Scientist: One loop isoleucine on our target, the ribonuclease VapC from the Terrabacteria group, meets all three CDR loops of the starting nanobody.

The target sequence is: MLVLDANVVLPACASDDGFARFSGEPLAAPPLMWSEVMAALHLGLTRRIIDREGAELSLQRLEGCPISTRSPRSLRREAWRIADVLGMGRTYDAEYLALASLLGCRLVTLDGRLRRGADSLGFVIGPEELGR

The starting binder is: DVQLQESGGGSVQAGGSLTLSCTASGLNFSMYRHGWYRQAPGKERELIATIGFNININYKDSVQGRFIITRDNTGDNTKSTVTLQMNRLKPEDTAVYYCNTYRLATGTETWGQGTRVTVSS

The two are predicted to dock like this:
């Protein structure tokens, strides 16, 4: 089981096999992930980082991606606790941390500041650390 | 973290050519845009050319047809290179040229230190 940050899901939608690097592990994310990826895709189109055809293909891949949306009852309270303990000003990143904590699995993220800030939790990794 | 290193600046006579290079690392597993900006003395920094994740190229009108942006698509994170071929250079092209990347997934922007181009009359 892996929890994926939106910043991992977005580039995984860039190719047909972009989720293959997760080695067939069950993939999960909080509901927030979908909103964040949709916003980033549309921003990429608006800022001409990707063209319309590429954005549409990425959207199709997102819609068909192998990610289970998980929102256990304690998710919001756990996110609040983690944000408080780590001194985070906003709870958005803490929702990902909380889900990984509650599921007893790792969070995969490209956010170096999040990795350093949550290092004490011991379950936050980058994509380059898969297979450890 | 993304690291950028520019090279290829220098002095040239009007009508001449220069090639700028921007080597990037840390961009594998990303959707990103490379950009070239320039800043002439006493002027604001201006965007002159971009290349998007899937070969979406744009030029400022003043360089269209003279400047060519390309990207090496064969490297991994250790050898991703974007070049700016500058042809038929004019004295008004004299500026410090900056490489820039915008990484969509993280919303982060990284700048090179700049390379000076001087075009003599």
């Amino acid at each position: 089981m892996l929890v994926l940050d939106a910043n991992v899901v977005l580039p995984a939608c860039a190719s047909d096999d972009g989720f293959a690097r997760f080695s067939g592990e069950p993939l999960a994310a909080p509901p927030l992930m979908w909103s964040e990826v949709m916003a980033a895709l549309h921003l990429g189109l608006t800022r001409r980082i990707i063209d319309r055809e590429g954005a549409e293909l990425s959207l199709q891949r997102l819609e068909g991606c192998p990610i289970s949306t998980r929102s256990p009852r304690s998710l919001r309270r756990e996110a609040w606790r983690i944000a408080d303990v780590l001194g985070m000003g906003r709870t958005y990143d803490a929702e990902y941390l909380a889900l990984a904590s509650l599921l007893g699995c790792r969070l995969v993220t490209l956010d170096g500041r999040l990795r350093r800030g949550a290092d004490s939790l011991g379950f936050v990794i980058g994509p380059e650390e898969l297979g450890r | 973290d993304v690291q950028l290193q520019e090279s290829g600046g220098g002095s040239v006579q009007a009508g001449g050519s220069l090639t700028l290079s921007c080597t990037a690392s840390g961009l594998n597993f990303s959707m990103y845009r490379h950009g070239w900006y320039r800043q002439a003395p006493g002027k604001e920094r201006e965007l002159i050319a971009t290349i998007g994740f899937n070969i979406n190229i744009n030029y400022k009108d003043s360089v269209q047809g003279r400047f060519i942006i390309t990207r090496d698509n064969t490297g991994d994170n250790t050898k991703s290179t974007v070049t700016l071929q500058m042809n038929r250079l004019k004295p008004e092209d004299t500026a410090v040229y900056y490489c820039n990347t915008y990484r969509l997934a993280t919303g982060t922007e990284t700048w090179g230190q700049g390379t000076r181009v001087t075009v003599s009359s």

Colleague: That is target I49, numbering each chain sequentially rather than by an antibody scheme. All the structures and binding changes here are computed predictions, not laboratory measurements.

Scientist: What is your verdict on binder substitutions N54S and N58D: a help, a hindrance, or neither?

Colleague: A predicted help. Both CDR2 asparagines only graze the target. S54 now rests against target I50 and D51, hydrogen-bonding to the D51 backbone, while D58 forms a salt bridge with target R48. Either could account for the gain, and both enter the parent sequence, our best design so far.

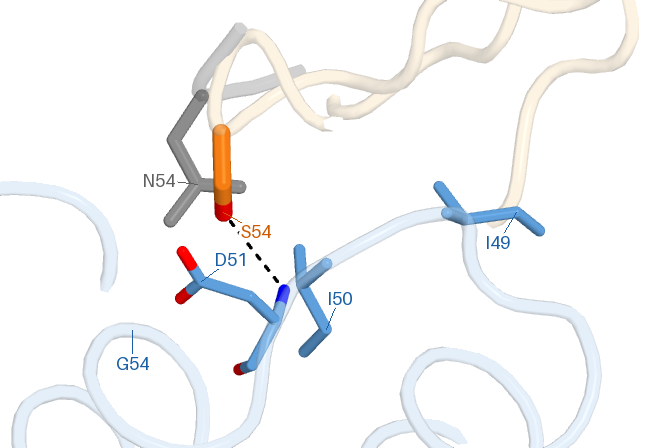
N54S near target I49, I50 and D51, with the old side chain gray, the new orange and target residues blue. These views use one predicted model apiece and draw its polar contacts as dashes; the description keeps to bonds found in a majority of the models.

Scientist: Does the variant with M31T, Y32S and D58Y hold on more tightly?

Colleague: Seemingly not; its modelled grip loosens sharply, with no reliable pose. In the parent sequence, M31 lies against target L10 and A14, Y32 brushes I49, and D58 pairs with R48. Losing nonpolar bulk and a charge pair may both matter.

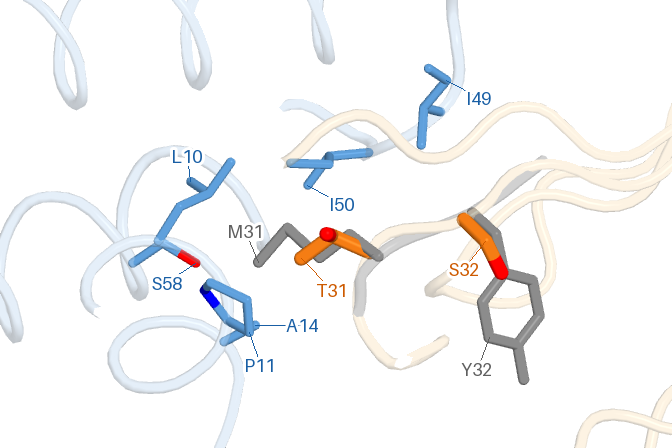
M31T and Y32S near target L10, A14 and I49.

Scientist: Is combining N28K, Y32I and S54F harmful or helpful?

Colleague: Very harmful, the prediction suggests, and the binder's placement is uncertain. N28 and Y32 scarcely reach the target, whereas S54 bonds to target D51. Phenylalanine lacks that hydroxyl and might crowd the loop, though this round cannot single it out.

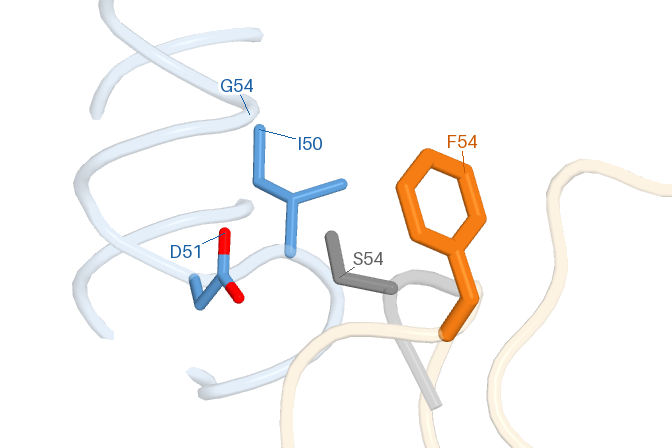
S54F laid onto the earlier pose, near target I50 and D51.

Scientist: Are N56I, L104F and A105K likely to make the binder stickier?

Colleague: No, it is expected to be far less sticky, and no dependable pose emerges. Isoleucine cannot reproduce N56's hydrogen bond to the target R48 backbone. In CDR3, L104 nestles among target L10, A40, G44 and I49, with A105 against N7, so larger side chains may not fit.

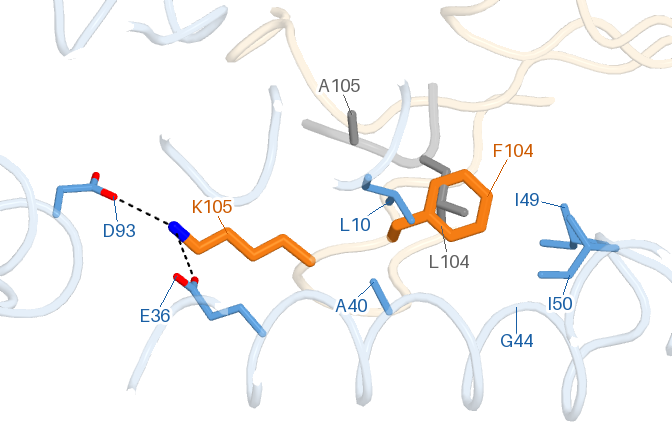
L104F and A105K near target L10, A40, G44 and I49.

Scientist: Do M31F, R33Q and G107N reduce binding?

Colleague: No, they increase predicted binding. In CDR1, F31 keeps methionine's contacts with target L10 and A14 and adds P11, L41 and I50, plausibly filling a hydrophobic patch. Q33 stays against target I49 but here lacks arginine's bond to the R47 backbone. N107 skims target R47, where glycine had no steady contact. The credit cannot be divided, and all three join the parent sequence.

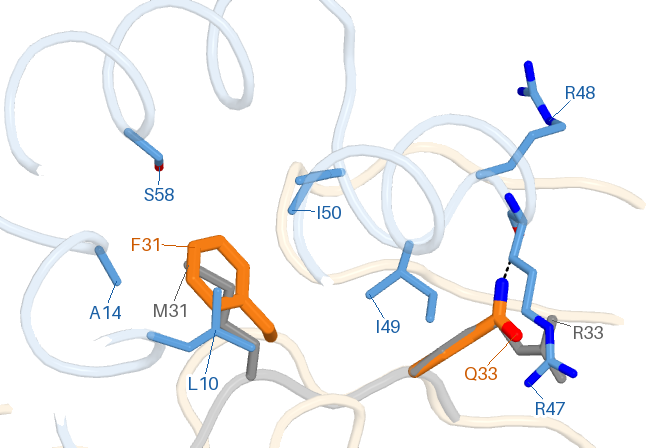
M31F and R33Q near target L10, A14, R47 and I49.

Scientist: And your verdict on F31W alone?

Colleague: A hindrance to computed binding. Tryptophan keeps target L10, A14 and I50 but loses P11 and L41, and binder F53 comes away from target A14 and I50. The larger ring seems to fit this patch less well.

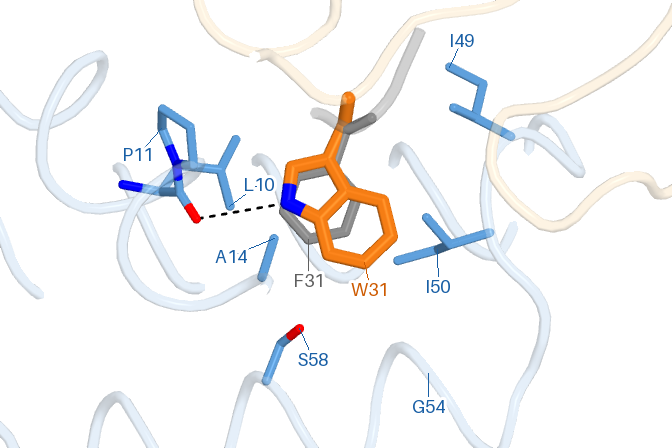
F31W near target L10, P11, A14 and I50.

Scientist: Do S30K, Y102F and A105L give a tighter hold?

Colleague: Seemingly not; the predicted grip is much looser, and the pose is unresolved. Beforehand, S30 touches target P11, A105 touches N7 and P11, and Y102 hydrogen-bonds to R47. Removing the tyrosine hydroxyl is one possible cause, alongside the added charge and bulk.

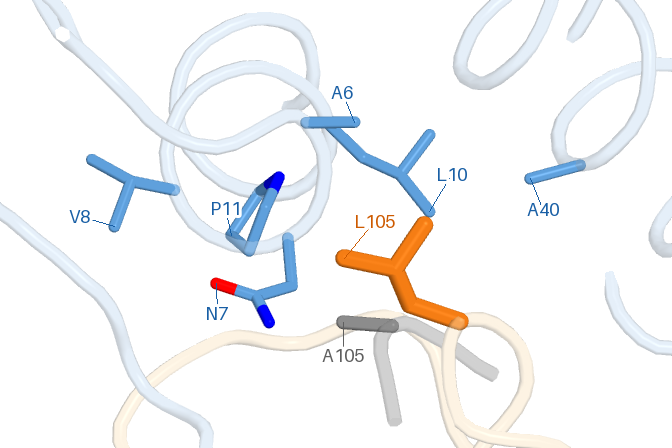
A105L laid onto the earlier pose, near target N7, L10 and P11.

Scientist: Is Y102V by itself harmful or helpful?

Colleague: Apparently very harmful to modelled binding, leaving no trustworthy pose. This CDR3 tyrosine lies against target R47 and I49 and bonds to R47. Valine has neither its reach nor its hydroxyl, so the loss could reflect packing, hydrogen bonding or both.

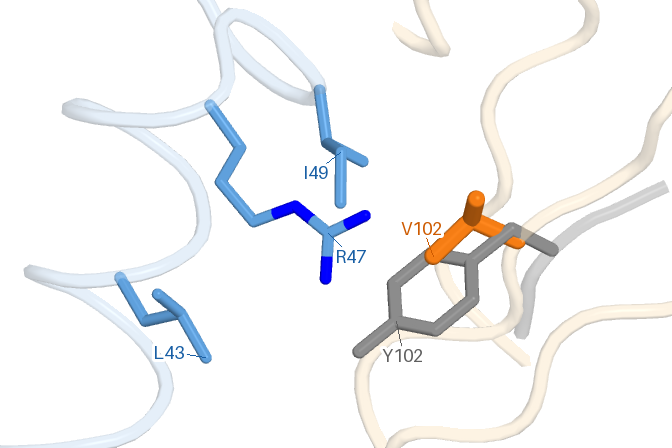
Y102V near target L43, R47 and I49.

Scientist: Would L27N, Y32F and G52R make it stickier?

Colleague: No, the prediction is much less sticky, without a settled pose. The original residues make only glancing contacts: L27 with target E128, Y32 with I49, and G52 with R48 and I49. That explains little, although arginine may lack room where glycine sits.

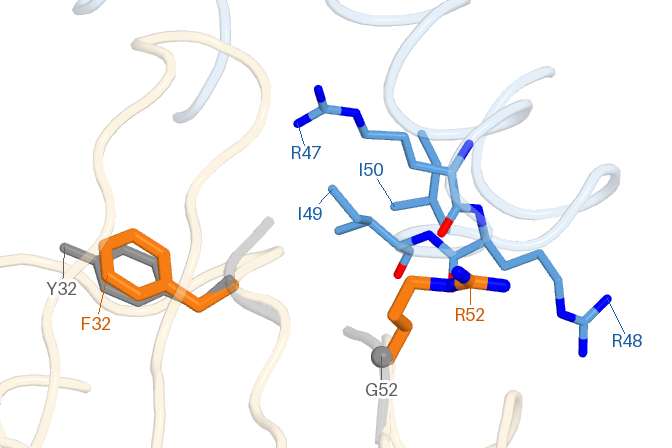
G52R and Y32F laid onto the earlier pose, near target R48 and I49.

Scientist: Does pairing F53Y with A105L reduce binding?

Colleague: Yes, computed binding falls. Y53 keeps the backbone bond to target I49 but stops packing against A14 and I49. L105 gains target A6, L10 and A40 while losing P11, and binder L104 loses target L10. The new leucine may be displacing its neighbour.

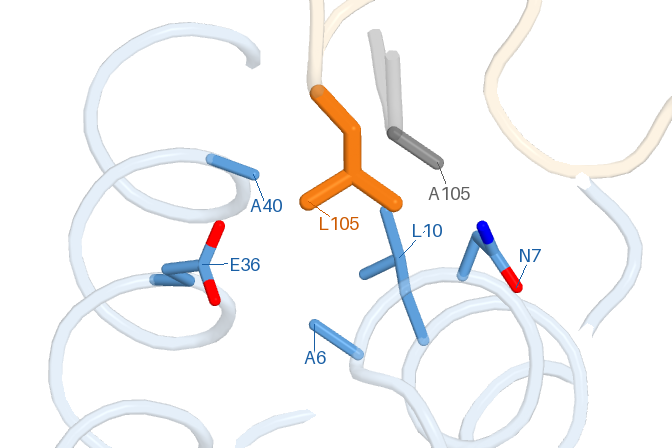
A105L near target N7, L10 and A40, with the old binder laid onto the new pose.

Scientist: Is S30E a help, a hindrance, or neither?

Colleague: A large predicted help, so it enters the parent sequence. This CDR1 glutamate touches target P11, just as serine does. Binder F29 gains target A14 and S15, while F31 loses P11 and F53 loses A14 and I50. No new salt bridge appears, and these contacts do not explain so large a gain.

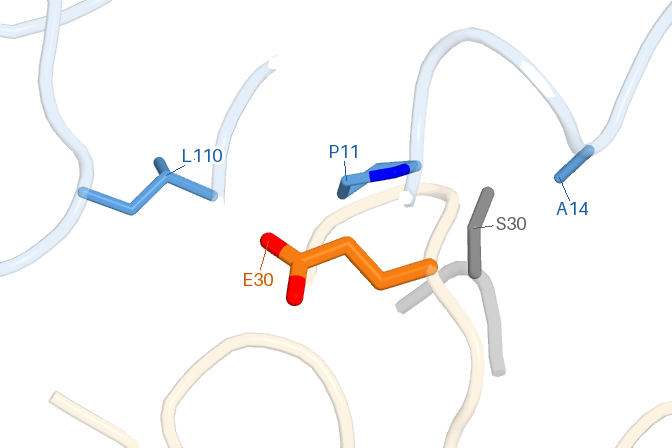
S30E near target P11, A14 and L110.

Scientist: Does the variant with Q33Y, G52L and S54H grip more tightly?

Colleague: Seemingly not; its expected grip weakens greatly, and it cannot be placed with confidence. In the parent sequence, Q33 now bonds to the target R47 backbone, G52 grazes R48 and I49, and S54 bonds to D51. Enlarging all three may disrupt that close fit.

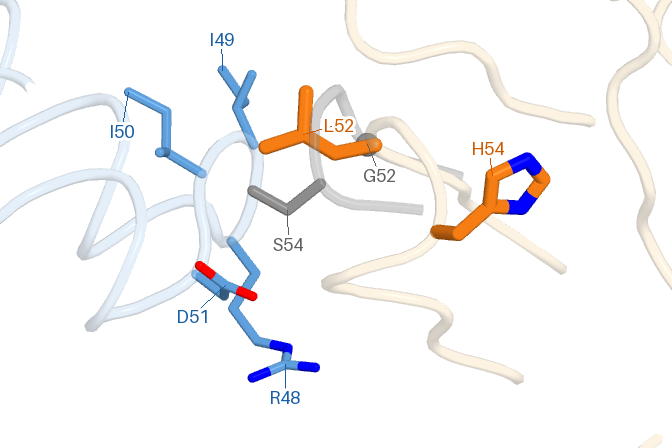
S54H and G52L laid onto the earlier pose, near target R48, I49 and D51.

Scientist: Are F31L, Y102L and L104F harmful or helpful?

Colleague: Very harmful, as modelled, and the binder shifts position. L31 keeps target A14 and I50 but loses L10 and L41. L102 has no steady contact, forfeiting the bond to target R47. F104 leaves leucine's site for target P11, A12, G18 and R21. The new contacts apparently cannot replace the old ones.

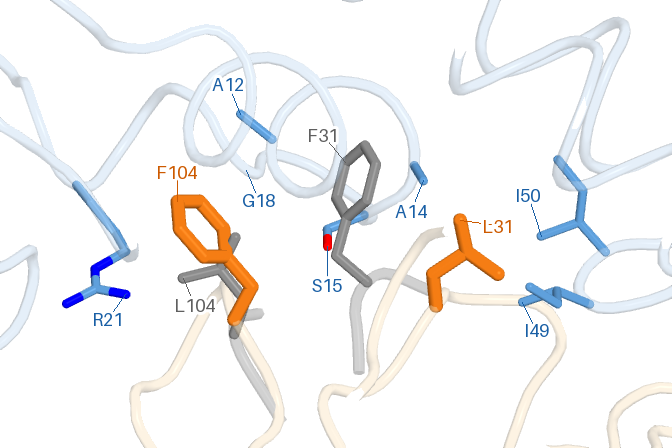
L104F and F31L near target A12, A14, R21 and I50, with the old binder laid onto the new pose.

Scientist: Are F53Y, S54G and D58I likely to make it stickier?

Colleague: No, it is predicted to be far less sticky. Y53 retains only the backbone bond to target I49, and binder G54 loses serine's contacts with target I50 and D51. I58 still touches target R48 but cannot form the salt bridge. The missing polar bonds are a plausible cause.

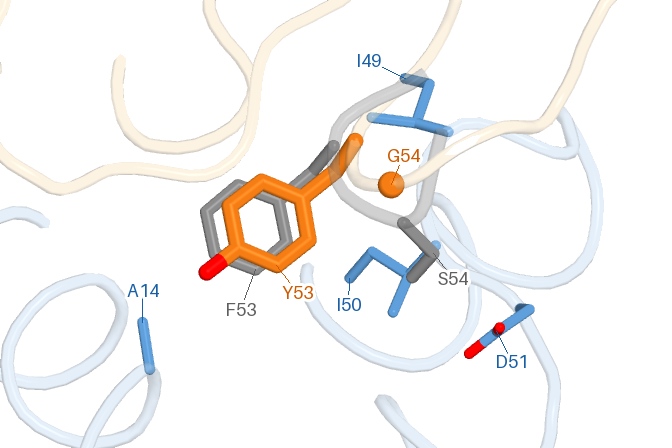
F53Y and S54G near target I49, I50 and D51.

Scientist: Do F31E, D58E and Y102W reduce binding?

Colleague: Yes, predicted binding drops steeply, with no credible pose. F31E puts a charge where phenylalanine meets target L10, A14, L41 and I50, which is probably costly. The other substitutions might disturb the bonds to target R48 and R47.

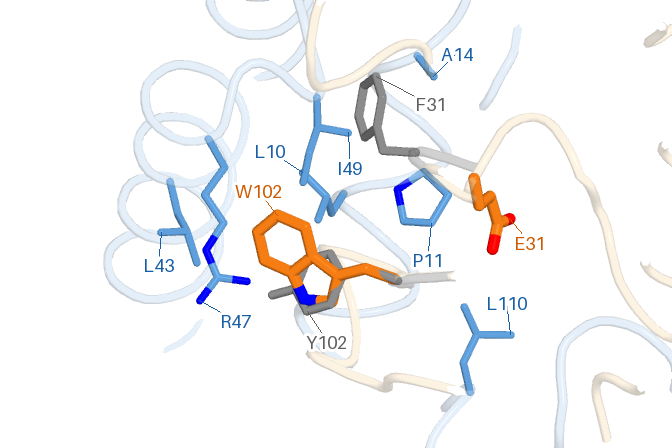
F31E and Y102W laid onto the earlier pose, near target L10, A14, R47 and I49.

Scientist: Which design comes out best overall?

Colleague: The one carrying S30E, M31F, R33Q, N54S, N58D and G107N. It is predicted to bind far better than the start, with a confidently modelled interface.

Its sequence is: DVQLQESGGGSVQAGGSLTLSCTASGLNFEFYQHGWYRQAPGKERELIATIGFSINIDYKDSVQGRFIITRDNTGDNTKSTVTLQMNRLKPEDTAVYYCNTYRLATNTETWGQGTRVTVSS

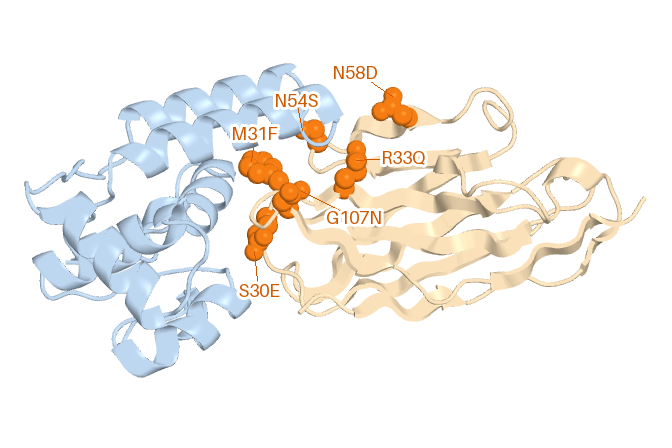
The final complex, with the target pale blue, the binder pale orange and side chains that differ from the start as orange spheres.

Scientist: So what does this target want from a binder?

Colleague: The predictions favor polar bonds surrounding target I49, with hydrophobic packing alongside. Binder Y102 and Q33 bond to target R47, binder N56 and the acidic D58 engage target R48, and the small hydroxyl side chain of binder S54 bonds to target D51. Binder F53 pairs its backbone with that of I49 itself.

On the target helices, they favor phenylalanine at binder position 31, against L10, A14 and L41, and retain leucine at 104, against L10, L43 and G44. Glutamate at binder position 30, beside target P11, is strongly preferred to serine.

The clearest things to avoid are valine at 102 and tryptophan at 31, each tested alone. Extra bulk at 52, 54, 104 or 105, tyrosine at 53 and loss of the acid at 58 also accompany weaker predicted binding, but only in combinations, so those warnings are less certain.